# Shaping a minibinder against an MxaD family protein

The starting design was an 88-residue helical minibinder that sat on its target, an MxaD family protein from Gammaproteobacteria, mainly through helix 4. The structures and outcomes described here are computed predictions, plausible but untested by experiment.

Target sequence: MKKIRIEKQIKCSADSLWELFADVTRSDWVPFANEIVLENNVRTFKMDGVGEIKEKIIEKDQANKSLTYSVIKSPAPLNHHLAKVTVLEDNNFSKLVWTSEVEPDEFEKLISDGMKSSIEMIKKILE

Starting binder: QKLKFSKKQEKKLFRAAIKLAMEALGIDDEEILEELEEEDEDEEELLDLFKKHVGGYRAEMIGVTLYYKYKKSPEEAEEAFEKFLAKQ

Structure prediction before any mutation:
Amino acid sequence: MKKIRIEKQIKCSADSLWELFADVTRSDWVPFANEIVLENNVRTFKMDGVGEIKEKIIEKDQANKSLTYSVIKSPAPLNHHLAKVTVLEDNNFSKLVWTSEVEPDEFEKLISDGMKSSIEMIKKILE
Amino acid sequence: QKLKFSKKQEKKLFRAAIKLAMEALGIDDEEILEELEEEDEDEEELLDLFKKHVGGYRAEMIGVTLYYKYKKSPEEAEEAFEKFLAKQ
């Protein structure tokens, strides 16, 4: 199992950044995803050329501005994935703490690249 | 901007995408690399154009999808990629 942690300042309010993650079907910041459909705490979307991805929403903690989720279906044969975003105040800006656990270990770079790509899109939208 | 590739270019790009996936995954599947081994002219340039069009991360994910499809059926993987490119 590999563990990933990314911490980045986002030049927007913590409320704005949290609103982006708290709306679990919001797709504008998910690179190349189509519409996200939520059913029974599982969000489903497709990326053209890639296929269908399903993510289970495990916990949404409004008070602590954190979202815990897991990829449960993807074109890559993941044995385990668990992710958490946490939004913290950073003076007038925000700090994003994004962690992931992944098995098998070979998928570490692919997961990390996706998180980094999403962060670049989030910055474009919110900054 | 739309991308248009000749059938020859599509085959080169198909090979490049699978190799990209193996690099991203840190694996070296000698059997598949040998099957995909052909002339490498323009392959890197085609892949760069593809990445600019679909996005670098999406290109990796497309490659990973194609790699796992190829392991089960090379014909199905090629067909899936042709269909994807036709929509672009």

Helix 4 lay between a target helix, running through Phe107, Leu110 and Ser117, and a stretch containing Asp48, Gly49 and Val50. The binder's helix 1 reached the former and its helix 5 the latter. Each round altered the working design, meaning the best one so far.

## Helix 4 and its neighbours

The first round changed isoleucine 62 to glutamate and phenylalanine 84 to leucine, and the result scored far below the start. Both original residues had rested against target Gly49, with Phe84 also covering Asp48. The variant could not be placed reliably on the target. A new negative charge near Asp48 may have hurt, but so might the lost ring.

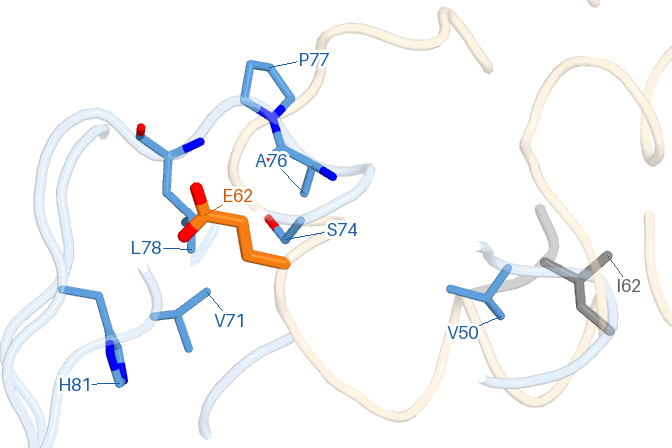
Isoleucine 62 to glutamate, overlaid on the earlier pose with target Val50, Ala76 and Pro77; the old side chain is gray, the new one orange and the target blue. These views use one predicted model apiece and draw its polar contacts as dashes; only those that persist from model to model count as bonds in the text.

Changing tyrosine 57 to phenylalanine outperformed the start in silico, and this became the working design. The ring kept its place against target Leu110, Asp113, Gly114 and Ser117, while binder Glu60 settled against Asp113. Only a hydroxyl had gone, suggesting that this patch prefers a purely nonpolar ring.

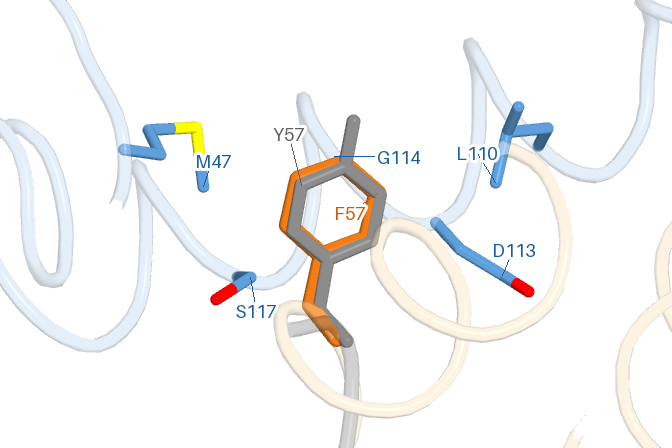
Tyrosine 57 to phenylalanine, with target Leu110, Asp113, Gly114 and Ser117.

Glycine 55 to leucine scored below the working design. This loop position went from grazing target Phe32 to packing against it. Glycine allows backbone angles that other residues resist, and losing that freedom may have cost more than the contact earned.

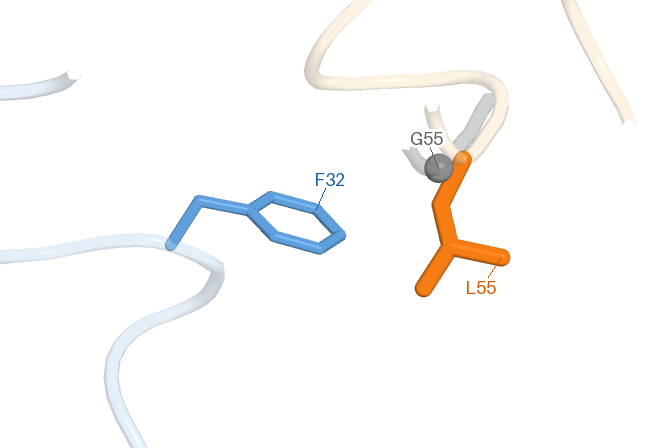
Glycine 55 to leucine, beside target Phe32.

With threonine 65 changed to methionine, the design underperformed. Threonine had sat against target Val50, whereas the longer, more flexible methionine only brushed Val50 and Gly49, apparently a poorer fit.

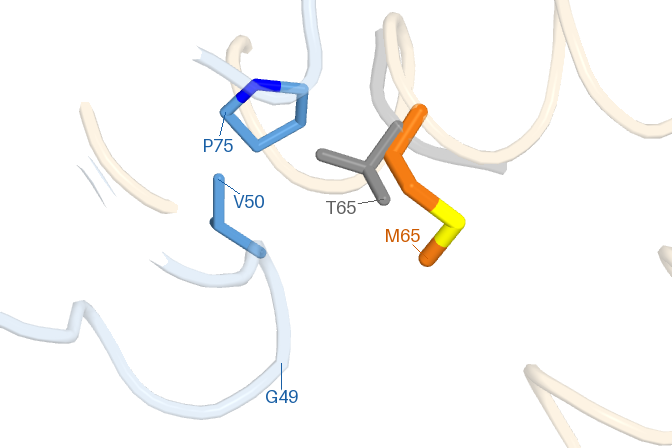
Threonine 65 to methionine, with target Gly49, Val50 and Pro75.

## Helix 1 and the length of helix 4

Leucine 25 to tyrosine, in helix 1, scored far below the working design. Leucine had leaned on target Phe107, but tyrosine met Leu110 instead, and binder Glu60 stopped packing against Asp113. The larger, partly polar ring probably could not occupy leucine's niche.

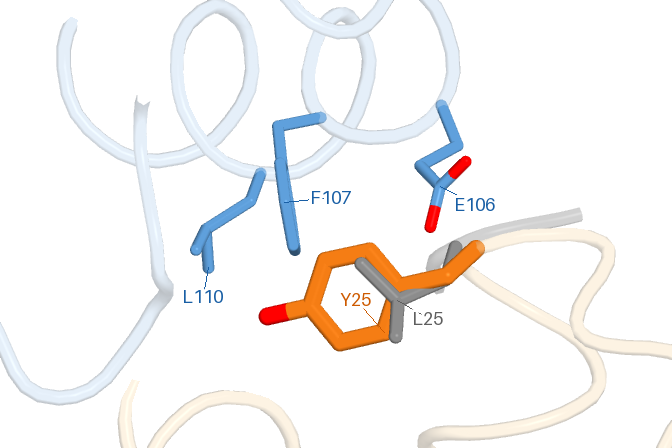
Leucine 25 to tyrosine, with target Glu106, Phe107 and Leu110.

The next round paired glutamate 23 to asparagine with tyrosine 68 to arginine, and underperformed. Position 23 stayed at the fringe of target Lys109. Arg68 kept tyrosine's contact with Pro77 and hydrogen-bonded to the Pro75 backbone, but gave up Phe107. Losing that aromatic contact is a plausible cause, though neither change was tried alone.

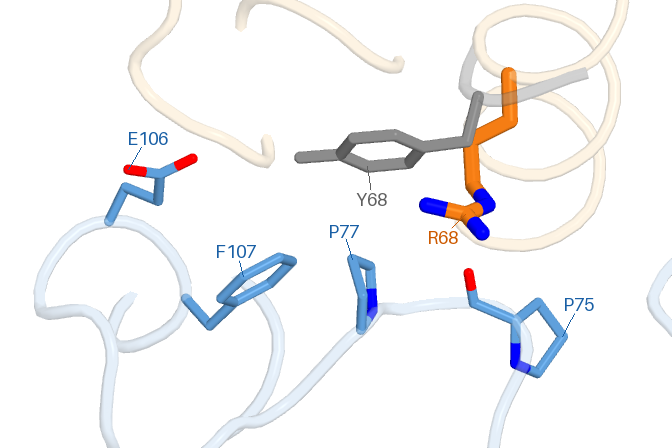
Tyrosine 68 to arginine, with target Pro75, Pro77, Glu106 and Phe107.

Phenylalanine 57 to glutamine also scored lower. Where the ring had covered the target helix from Leu110 to Ser117, glutamine merely skimmed Ser117. A flexible polar chain seems a poor substitute for a flat surface over Gly114, which has no side chain to fill the space.

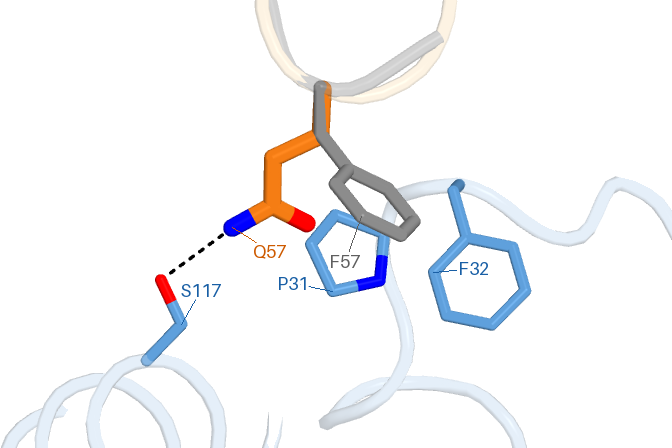
Phenylalanine 57 to glutamine, with the old binder overlaid on the new pose near target Pro31, Phe32 and Ser117.

When threonine 65 was changed to leucine, the design fell far below the working one. Leucine still touched target Val50, and binder Tyr68 gained a hydrogen bond to Glu106, so the contacts do not explain the drop. Taken with methionine, it hints that larger, wholly nonpolar side chains fit badly here.

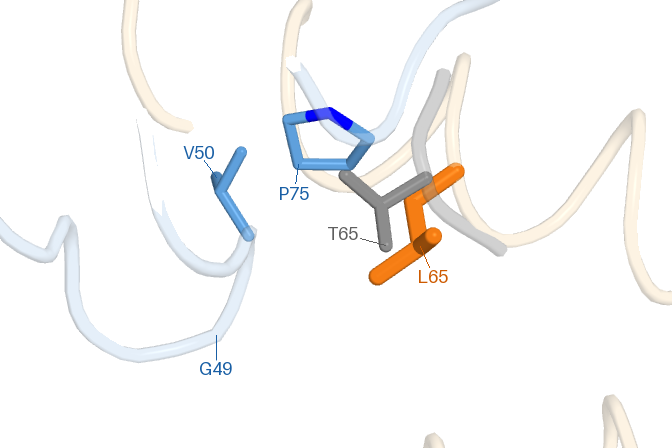
Threonine 65 to leucine, with target Gly49, Val50 and Pro75.

Phenylalanine 57 to tyrosine, together with arginine 58 to tyrosine, scored about level with the working design, which was kept. Tyr57 covered the same patch as before. Tyr58 retained target Phe32 and added Met47, but lost arginine's hydrogen bond to the Asp48 backbone. Since tyrosine had been the poorer choice at 57, the new ring at 58 may have compensated.

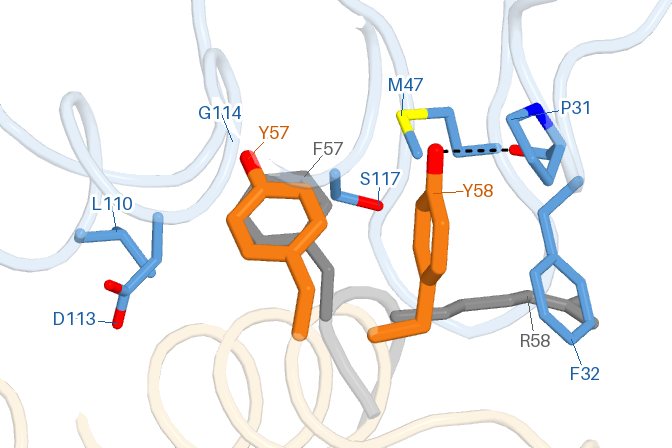
Phenylalanine 57 and arginine 58 both changed to tyrosine, with target Phe32, Met47, Leu110 and Gly114.

## Around target Gly49 and Phe32

Phenylalanine 84 to tyrosine made no appreciable difference and was not adopted. Either ring lay against target Asp48 and Gly49, so this site appears to tolerate a hydroxyl.

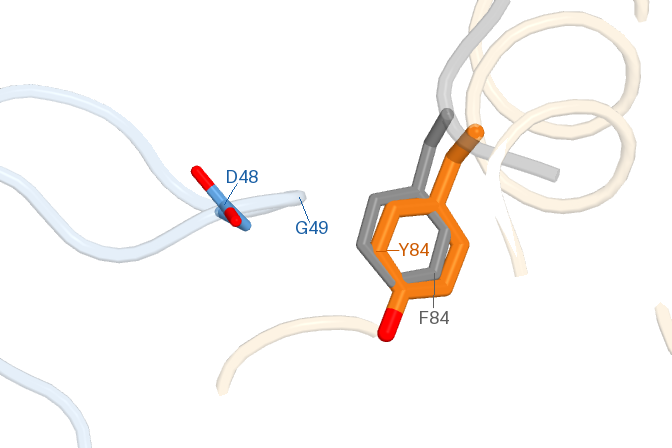
Phenylalanine 84 to tyrosine, with target Asp48 and Gly49.

Combining isoleucine 27 to arginine with isoleucine 62 to glutamate underperformed by a wide margin. Ile27, in a loop, had only grazed target Glu106, while Ile62 had packed against Gly49. With both nonpolar residues replaced by charged ones, no dependable binding arrangement was predicted.

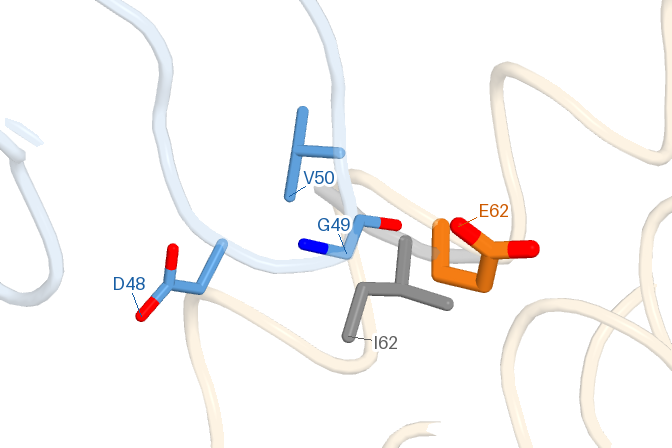
Isoleucine 62 to glutamate, with target Asp48, Gly49 and Val50.

Glycine 55 to glutamine scored below the working design. Like leucine before it, glutamine made fuller contact with target Phe32. Two chemically different side chains had now fared alike, which points to the loop favoring glycine itself.

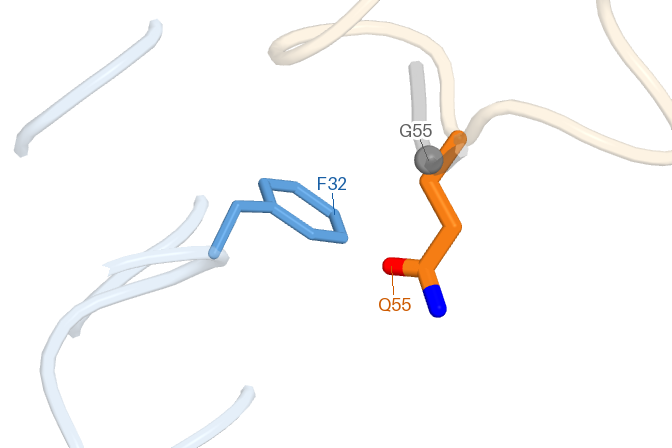
Glycine 55 to glutamine, beside target Phe32.

A variant carrying phenylalanine 57 to methionine and isoleucine 62 to glutamate scored far lower. It removed the ring over target Gly114 and the nonpolar cover on Gly49, and its placement became uncertain. Every variant with Glu62 had behaved this way, making it the leading suspect, although it always came with another change.

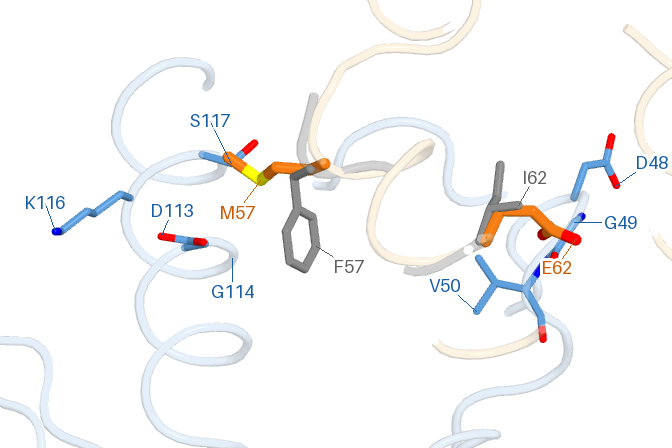
Phenylalanine 57 to methionine and isoleucine 62 to glutamate, overlaid on the earlier pose with target Asp48, Gly49, Gly114 and Ser117.

## Around target Leu110, and the binder's N terminus

Leucine 25 to histidine underperformed in silico. Histidine left target Phe107 for Lys109 and Leu110, while binder Phe57 and Met61 both lost their hold on Leu110. As with tyrosine, a ring here seems to have disturbed the surrounding packing.

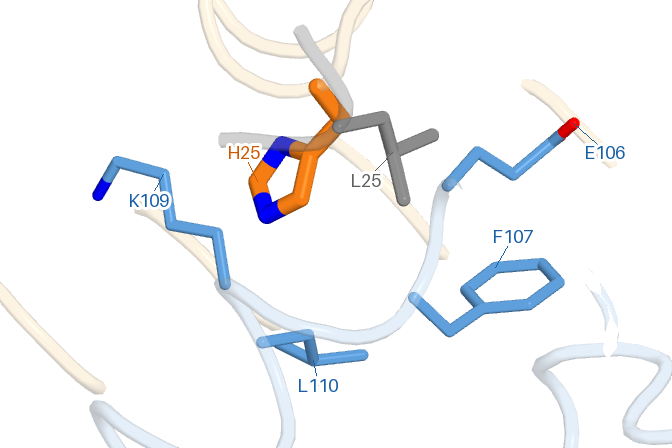
Leucine 25 to histidine, with target Glu106, Phe107, Lys109 and Leu110.

Valine 54 to glycine plus phenylalanine 57 to threonine scored far below the working design. Val54 had made only glancing contact with target Phe32, whereas Phe57 had lain broadly across the target helix. The variant had no convincing position on the target. Losing the ring probably mattered, though glycine could also have loosened helix 3.

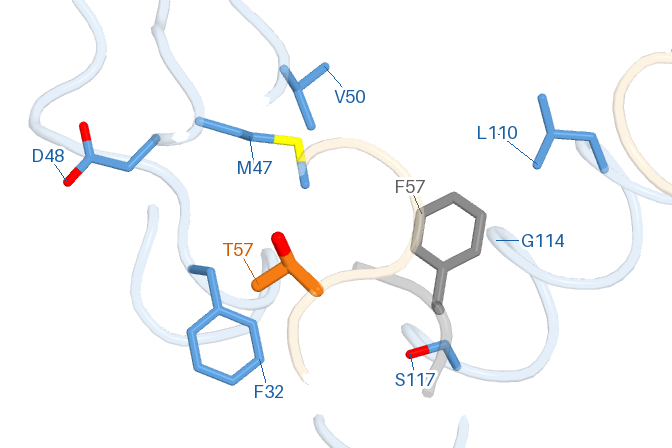
Phenylalanine 57 to threonine, overlaid on the earlier pose with target Leu110, Gly114 and Ser117.

Alanine 24 to valine, alongside arginine 58 to glutamine, scored above the working design and replaced it. Valine packed against target Leu110, which alanine had hardly reached. Glutamine preserved both the Phe32 contact and the hydrogen bond to the Asp48 backbone. Elsewhere, binder Leu25 gained contact with Glu106 and Met61 with Met47, while Glu60 lost its salt bridge to Lys109. Closer nonpolar packing may explain the gain, but neither change can be credited individually.

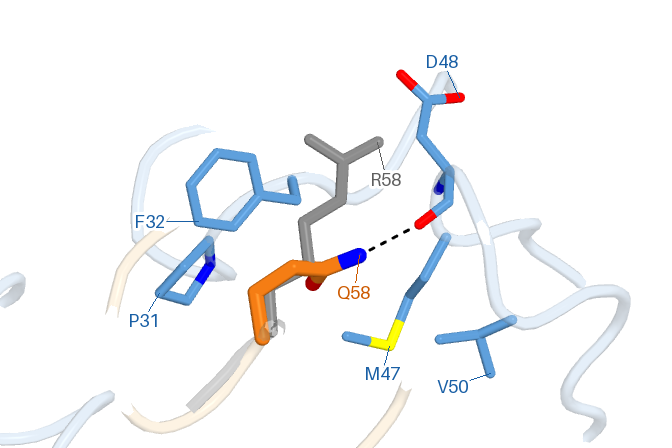
Arginine 58 to glutamine, with target Phe32, Met47 and Asp48.

Phenylalanine 5 to tryptophan scored much the same as the working design and was left out. Neither side chain at this loop position kept in steady touch with the target.

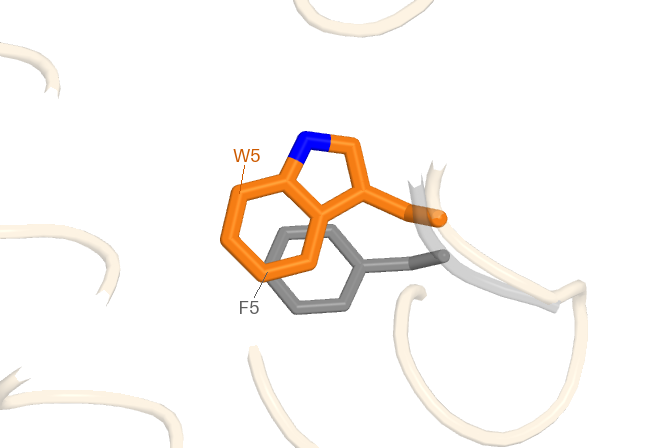
Phenylalanine 5 to tryptophan, with no target residue close enough to be drawn.

## What this target wants

The best design carried tyrosine 57 to phenylalanine, alanine 24 to valine and arginine 58 to glutamine. It scored far above the start, with a confidently predicted interface.

Final binder: QKLKFSKKQEKKLFRAAIKLAMEVLGIDDEEILEELEEEDEDEEELLDLFKKHVGGFQAEMIGVTLYYKYKKSPEEAEEAFEKFLAKQ

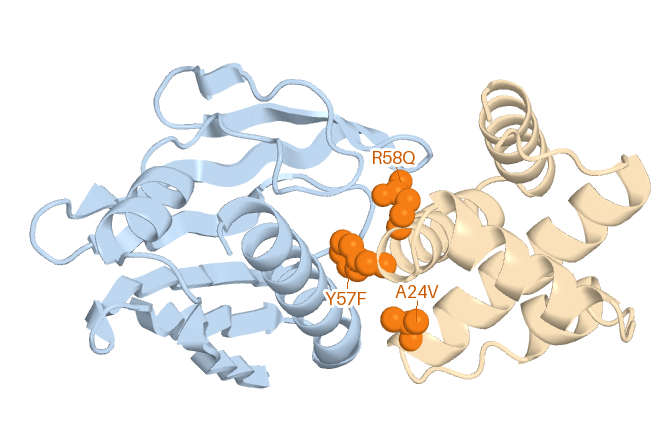
The final complex, with the target pale blue, the binder pale orange and the side chains that differ from the start as orange spheres.

The predictions favor a largely nonpolar face. Against the target helix, they prefer phenylalanine at binder position 57, over Gly114, and leucine at 25, against Phe107. In the best design, binder Val24, Met61 and Val64 gathered around target Leu110, and Tyr68 spanned Pro77 and Phe107.

On the other side, they favor keeping isoleucine at 62 against target Gly49, compact threonine at 65 against Val50, and phenylalanine or tyrosine at 84. At 58, neutral glutamine was enough to reach target Phe32 and hydrogen-bond to the Asp48 backbone.

They argue against a flexible polar side chain at binder position 57, rings at 25, longer nonpolar chains at 65, replacing Gly55 and, probably, a negative charge at 62.